Q: What surface of the target does the binder cover?

A: It covers a largely helical patch and the adjoining loops on the prophage CP4-57 regulatory protein AlpA, where hydrophobic side chains lie among charged ones. Every structure and outcome here is a computational prediction judged at the interface, not a measurement.

Q: The target sequence is MGAHEIRERLGGVSRQRAYQITSRPDFPPPVANLAQGKIWHAKDVEAWMIAHDRPLTDTRPLPR

The starting nanobody is QVQLVESGGGLVQAGGSLRLSCAASGSTSSISDMGWYRQAPGKERELVAAISMRVDVTYYADSVKGRFTISRDNAKNTVYLQMNSLKPEDTAVYYCAARRAYLSPKYWGQGTQVTVSS

Co-folded model of the target and the binder:
């Protein structure tokens, strides 16, 4: 997956928002660095997404 | 819109088993993942297990690994939680949840009570 696919999986977020998320220490590492950008395995990204209900240090309560 | 309906909760003795079901209806084709949360009285709601609708990956909280299994039936738009070796600390209201994308709002079911007596 490249940056465009990740933005769509995140919910159509901005490039800046996607960069913040993919730069987290717990976000899976890329498997390649191409001239156009980083590439991730889809299974790694999807596994990270389903394990994280709130991906940042979010202190807001969960919906009831 | 997506509607989620849980079933399968109840009262069970410690060491017993229950199987929860979550049937999804409505605009279900773009759901990215579904999961089970639980909330005990006086505690925060916690993620118990989740399953991707896109790839073959699952997640389990450490407290349920080896005892709970999440699965899906795509033909029925249904997700299951098989709960084995139940403990009193598993007592909670169990909620099904679904989302279309990582940062999208979740759809929630009504909850189903699971009570494990010692």
């Amino acid at each position: 997956m490249g940056a465009h696919e990740i933005r769509e999986r995140l919910g159509g977020v901005s490039r800046q928002r996607a960069y913040q998320i993919t730069s987290r220490p717990d976000f899976p590492p890329p498997v390649a660095n191409l001239a156009q950008g980083k590439i991730w395995h889809a299974k790694d990204v999807e596994a990270w997404m389903i394990a994280h209900d709130r991906p940042l240090t979010d202190t807001r309560p969960l919906p009831r | 819109q997506v509607q989620l309906v849980e079933s399968g909760g109840g009262l069970v003795q410690a060491g017993g088993s229950l199987r929860l079901s979550c049937a999804a209806s409505g605009s279900t084709s773009s759901i990215s993942d579904m999961g089970w949360y639980r909330q005990a009285p006086g505690k925060e709601r916690e993620l118990v297990a989740a399953i991707s609708m896109r790839v073959d990956v699952t997640y389990y909280a450490d407290s349920v690994k080896g005892r709970f299994t999440i699965s899906r039936d795509n033909a029925k738009n249904t997700v299951y939680l098989q709960m084995n070796s139940l403990k009193p600390e598993d007592t909670a209201v169990y909620y099904c949840a679904a989302r279309r994308a990582y940062l999208s709002p979740k759809y929630w079911g009504q909850g189903t009570q699971v009570t494990v007596s010692s």

Numbering runs sequentially along each chain. In CDR2, Arg54 lies against the target's Arg9 and Glu46, and Tyr59 against its Ile50 and Ala51. Where does R54K with Y59F land relative to the starting design, our reference?

A: It is predicted to be on par. Lys54 keeps Glu46 and leaves the like-charged Arg9, while Phe59 packs as tyrosine does. Elsewhere, binder Lys106 trades its salt bridge with target Asp53 for a backbone hydrogen bond. The changes may be minor or may cancel.

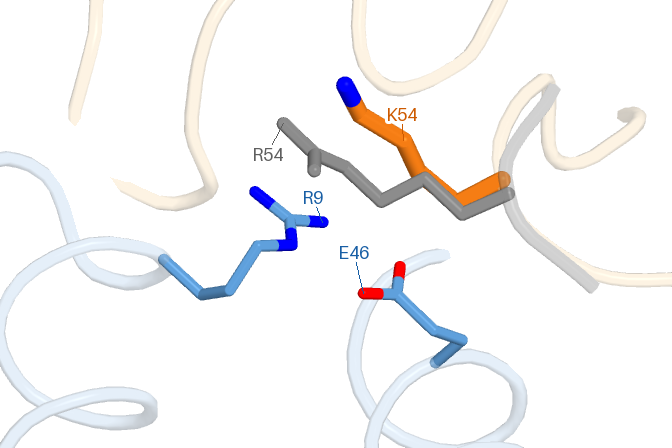
R54K beside target Arg9 and Glu46, with the old side chain gray, the new one orange and target residues blue. Dashes in these pictures mark polar contacts in a single prediction; the description keeps to bonds found in a majority of the models.

Q: Asp56 in CDR2 only grazes the target's Lys43. Gain, loss or no change from D56G?

A: No real change is predicted. Glycine makes no lasting contact, so the aspartate probably contributes little.

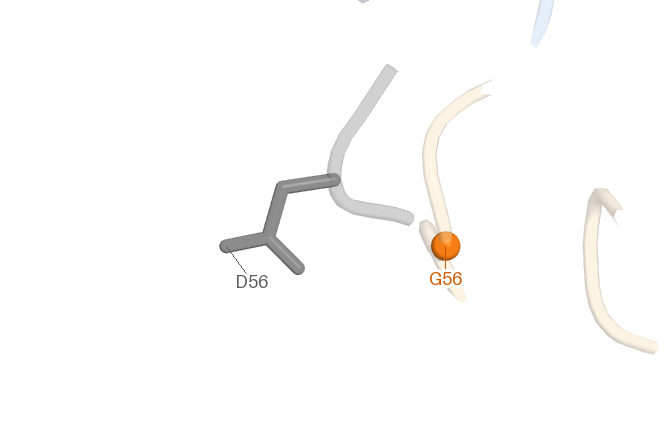
D56G, with no target residue near enough to draw.

Q: Lys106 in CDR3 forms a salt bridge with the target's Asp53. Would you expect K106Y, together with R54K, to destabilise the complex?

A: No, predicted stability stays about the same. Tyr106 merely brushes target Asp53 and Arg54, and Lys54 again packs against Glu46. A new hydrogen bond from binder Ser104's backbone to target Arg54 may offset the lost bridge.

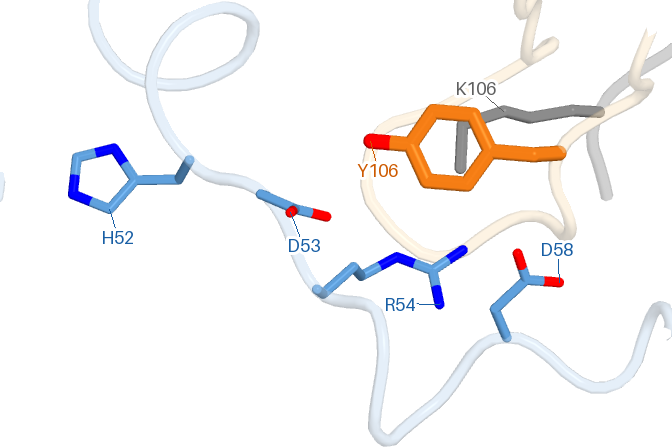
K106Y with target His52, Asp53, Arg54 and Asp58.

Q: Ile51 in CDR2 hardly reaches the target's Ile50. Is the I51F mutant worse at binding than the reference?

A: No, they are comparable in the prediction. Phe51 is just as peripheral. Binder Arg54 gains a salt bridge with target Glu46, but some neighbouring packing is lost.

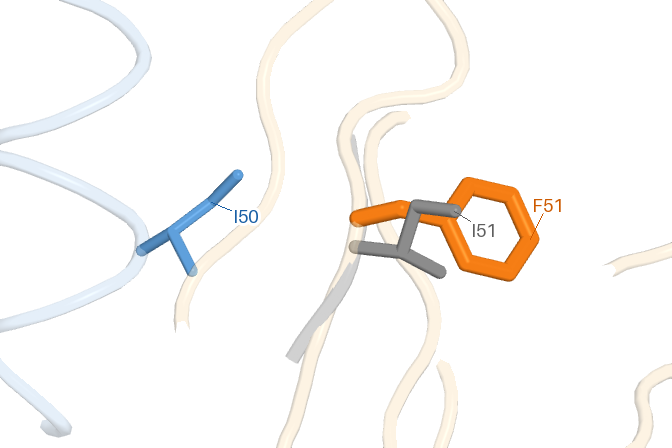
I51F near target Ile50.

Q: Val57 in CDR2 rests on the target's Lys43, Glu46, Ala47 and Ile50. Where does V57A land?

A: About level with the reference, as modelled. Alanine retains only Ala47, which suggests that the valine's wider packing is dispensable.

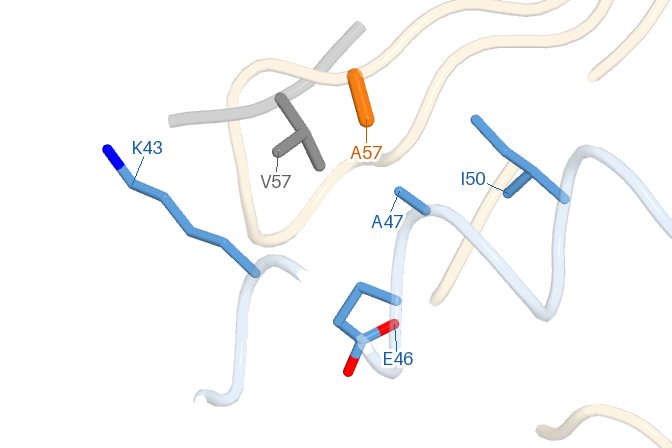
V57A with target Lys43, Glu46, Ala47 and Ile50.

Q: Val55, in the same loop, sits against the target's Lys43 and Glu46. Gain, loss or no change from V55T?

A: A predicted loss. The mutant has no reliable placement on the target, so its contacts are unknown. Threonine resembles valine in shape, but its hydroxyl may suit the aliphatic stems of those side chains poorly.

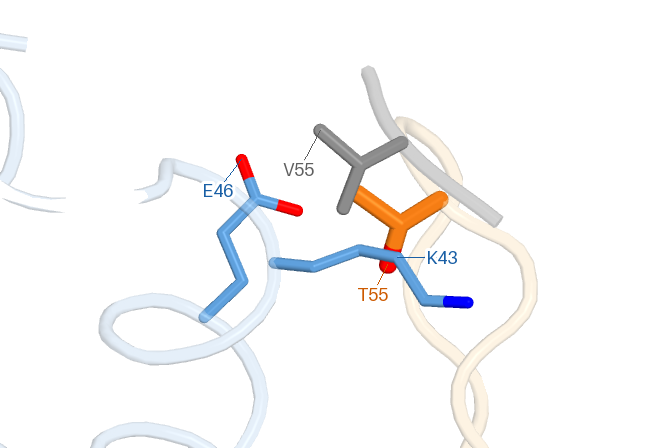
V55T with target Lys43 and Glu46.

Q: In CDR3, Ala101 skims target residues Glu8 to Gly11. Tyr102 packs against the target's Leu10, Trp48, Met49 and His52, and its backbone hydrogen-bonds to that of Arg9. Would A101Y with Y102R destabilise the complex?

A: Yes, it is likely destabilised, and its modelled arrangement is uncertain. Tyrosine could crowd position 101, or arginine could put a charge in a hydrophobic site. The pair does not tell us which.

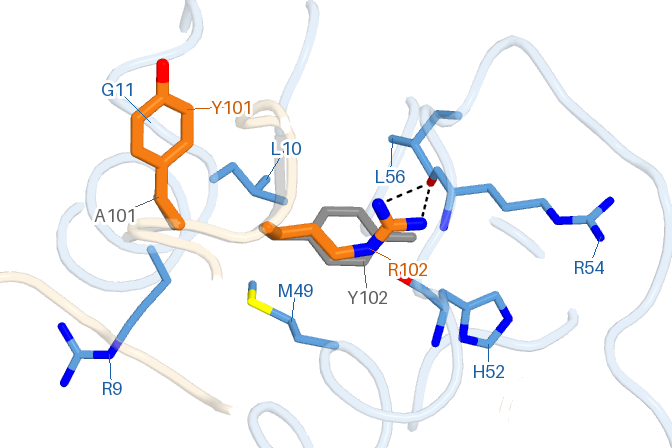
A101Y and Y102R with target Arg9, Leu10, Gly11, Met49, His52, Arg54 and Leu56.

Q: Ser52 in CDR2 lightly touches the target's Glu46 and Ile50. Does S52R bind worse than the reference?

A: Yes, predicted binding is worse, and no dependable binding mode emerges. Although Glu46 offers an opposite charge, there may be too little room for arginine.

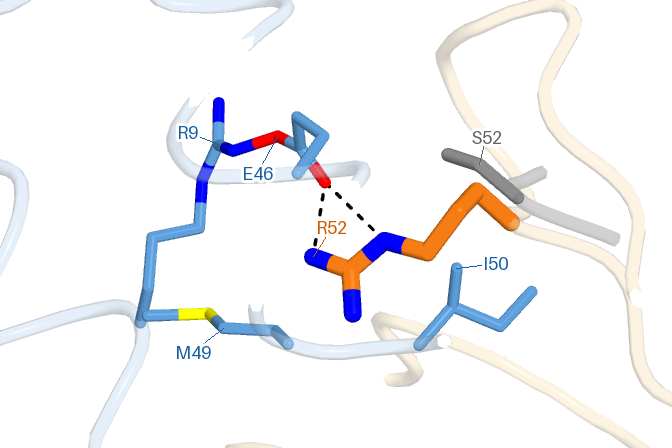
S52R with target Arg9, Glu46, Met49 and Ile50.

Q: Ala50 in CDR2 contacts the target's Ile50, and Tyr102 occupies the site by Leu10 and Trp48. Where does A50R with Y102F land?

A: Above the reference in the prediction, so this mutant replaces it. Arg50 still packs against target Ile50, and adds a salt bridge to Asp53 and hydrogen bonds to the Ile50 and His52 backbone. Phe102 keeps the tyrosine's contacts and reaches Asp53 and Pro55. Target Glu46 also gains a hydrogen bond from binder Ser52 and a salt bridge from binder Arg54. The arginine's network is a plausible cause, but either substitution could contribute.

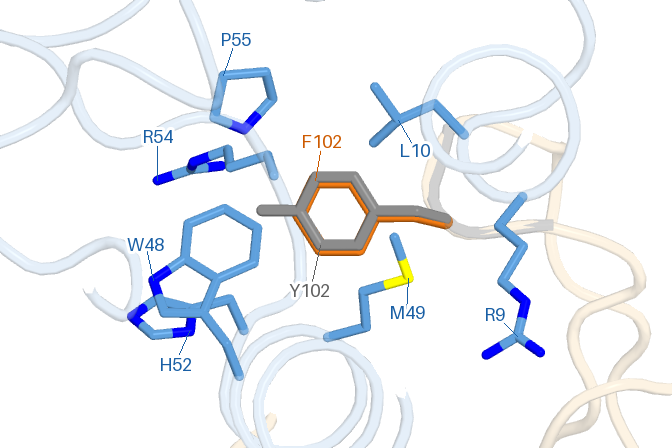
Y102F with target Arg9, Leu10, Trp48, Met49, His52, Arg54 and Pro55.

Q: Tyr59 covers the target's Ile50 and Ala51. Gain, loss or no change from Y59R?

A: A loss is predicted. Arg59 keeps both contacts and hydrogen-bonds to the Ala51 backbone, but binder Ser52 loses its bond to target Glu46. An aromatic ring may suit this nonpolar spot better, consistent with the earlier tolerance of phenylalanine.

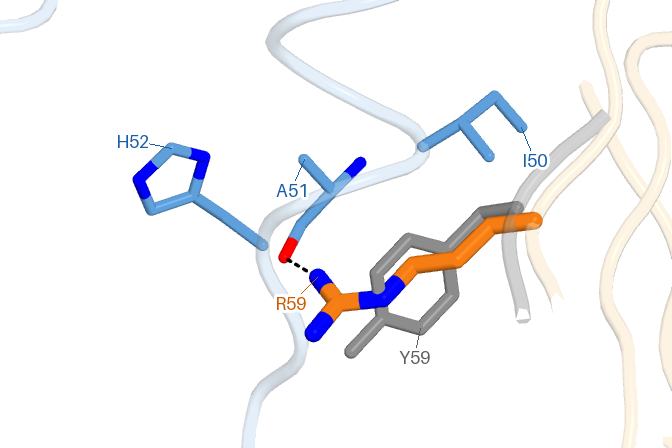
Y59R with target Ile50, Ala51 and His52.

Q: Would D56E, at the position grazing the target's Lys43, destabilise the complex?

A: No, stability likely stays the same. Glutamate makes the same faint contact, and this position again seems to matter little.

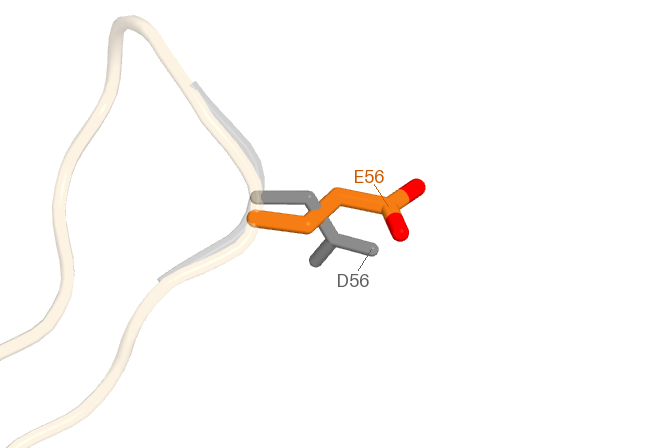
D56E, with no target residue within drawing range.

Q: Leu103 in CDR3 packs against the target's Pro55 and shares a backbone hydrogen bond with Leu10. Is L103T worse at binding?

A: Yes, worse as computed. Thr103 keeps that bond, adds hydrogen bonds to target Leu10 and Arg54, and touches Val13, but leaves Pro55. The added polar contacts apparently fail to replace leucine's hydrophobic bulk.

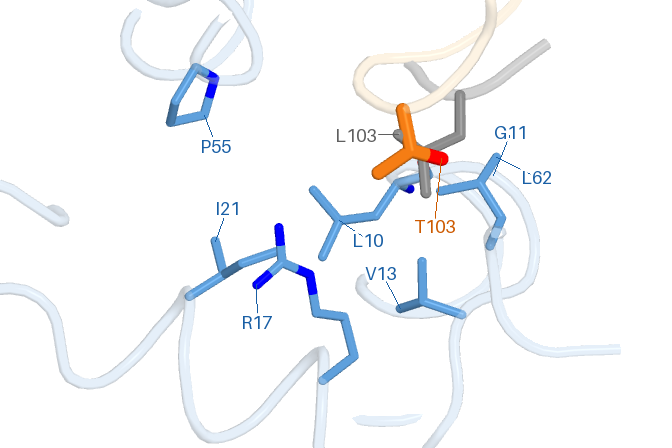
L103T with target Leu10, Gly11, Val13, Arg17, Ile21, Pro55 and Leu62.

Q: Binder Arg54 now forms a salt bridge with the target's Glu46, and Phe102 packs among its Leu10, Trp48 and Met49. Where does R54Y with F102W land?

A: Below the reference, by prediction. Tyr54 rests on target Arg9 and gives up the bridge, and binder Ser52 also loses its bond to Glu46. Trp102 reaches further, to target Ile21 and Arg54, and hydrogen-bonds to the Met49 and His52 backbone. Lost pairing with Glu46 or an oversized ring could be responsible.

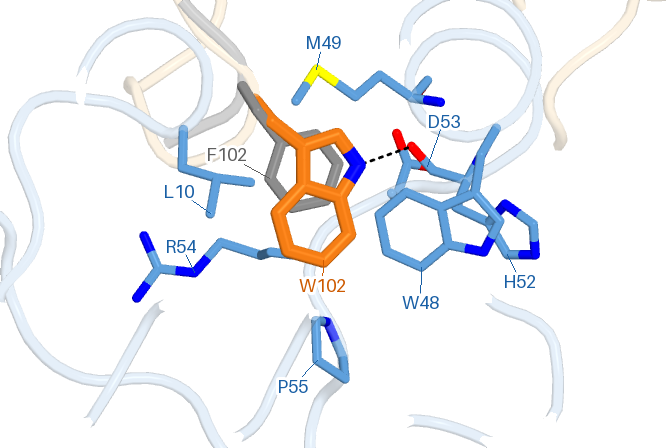
F102W with target Leu10, Trp48, Met49, His52, Asp53, Arg54 and Pro55.

Q: Arg99 in CDR3 hydrogen-bonds to the backbone of the target's Met49 and His52. Gain, loss or no change from R99N?

A: A loss, as modelled. Asn99 has no persistent contact, and binder Ser52's bond to target Glu46 disappears. Asparagine is probably too short to reach those backbone carbonyls.

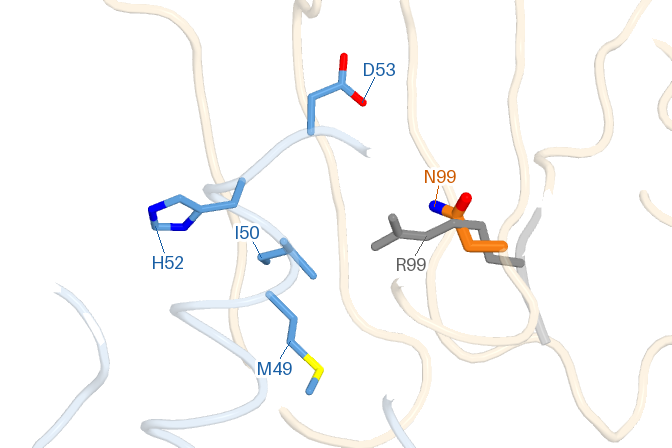
R99N with target Met49, Ile50, His52 and Asp53.

Q: Ile51 still only brushes the target's Ile50. Would you expect I51L to destabilise the complex?

A: No, the complex is likely stabilised, and this mutant becomes the reference. Leu51 remains marginal, while binder Val55 regains contact with target Lys43 and Val57 leaves Ala47. These contacts do not clearly explain the gain.

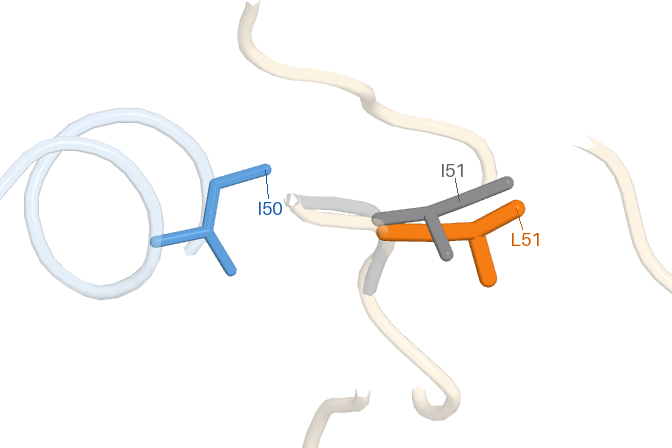
I51L near target Ile50.

Q: Ala101 skims the target's Glu8, Arg9, Leu10 and Gly11. Is A101S worse at binding?

A: Yes, it is predicted to be worse. Serine brushes the same stretch except Glu8, so the contacts explain little. A small nonpolar side chain may fit best, as the earlier mutant carrying Tyr101 also allows.

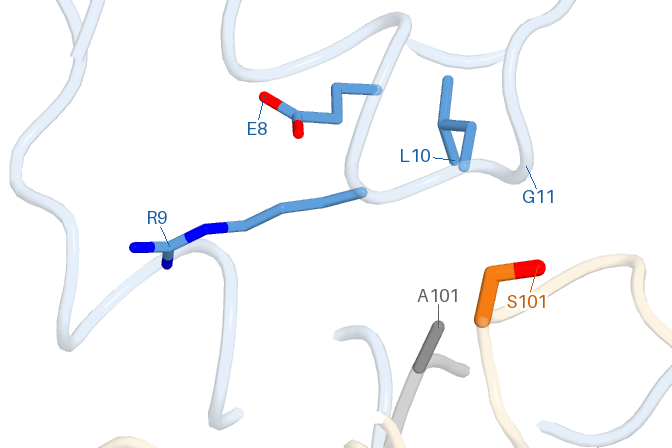
A101S with target Glu8, Arg9, Leu10 and Gly11.

Q: Arg50 pairs with the target's Asp53, packs against Ile50 and hydrogen-bonds to the nearby backbone. Where does R50W land?

A: Far below the reference in the prediction, with no trustworthy docked arrangement. Tryptophan cannot form the salt bridge, and since alanine is accommodated here, the rigid ring's bulk probably hurts too.

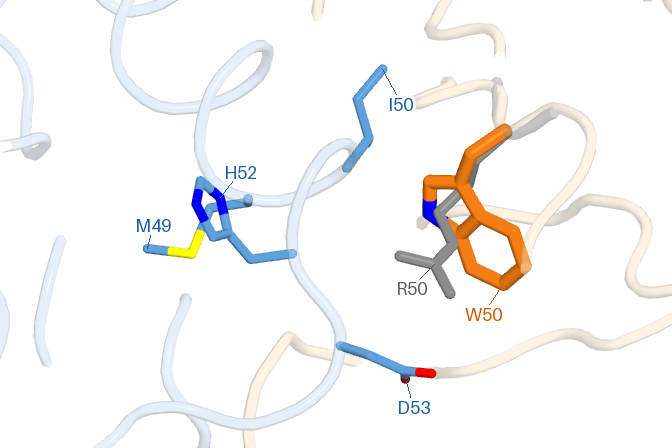
R50W laid onto the earlier design's pose, with target Met49, Ile50, His52 and Asp53.

Q: Phe102 packs against the target's Leu10, Trp48, Met49, His52 and Pro55. Gain, loss or no change from F102L?

A: A predicted gain, and it is carried forward. Leu102 keeps Leu10, Trp48, Met49 and the backbone bond to Arg9, but leaves His52 and Pro55. Binder Arg99 gains a salt bridge with target Asp53, and binder Ser32 meets Arg9. A compact hydrophobic side chain may let its neighbours settle closer.

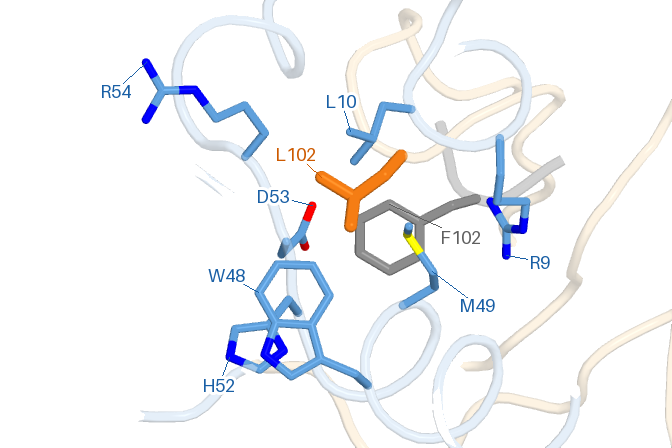
F102L with target Arg9, Leu10, Trp48, Met49, His52, Asp53 and Arg54.

Q: Which design is best overall?

A: The one carrying A50R, I51L and Y102L. It is predicted to bind far better than the start, with a confidently modelled interface.

Its sequence is QVQLVESGGGLVQAGGSLRLSCAASGSTSSISDMGWYRQAPGKERELVARLSMRVDVTYYADSVKGRFTISRDNAKNTVYLQMNSLKPEDTAVYYCAARRALLSPKYWGQGTQVTVSS

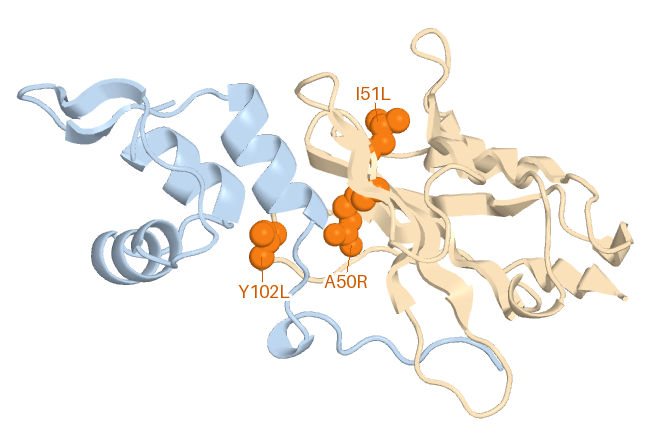
The final complex, with the target pale blue, the binder pale orange and side chains that differ from the start as orange spheres.

Q: What does this target want from a binder?

A: The predictions favor arginines at binder positions 50 and 99, reaching the target's Asp53 and the backbone from Met49 to His52. They favor leucine at 102 against target Leu10, Trp48 and Met49, and leucine at 103, with both backbones bonded to the target's Arg9 and Leu10. Around target Glu46 and Ile50, they favor a small Ser52, a nonpolar Val55, an aromatic residue at 59 and probably a positive charge at 54. Leu51 is preferred for unclear reasons, while binder positions 56, 57 and possibly 106 look tolerant.

They disfavor tryptophan at 50, arginine at 52 or 59, a short side chain at 99, and small hydroxyl-bearing residues at 55, 101 or 103. Extra contacts alone do not ensure better predicted binding.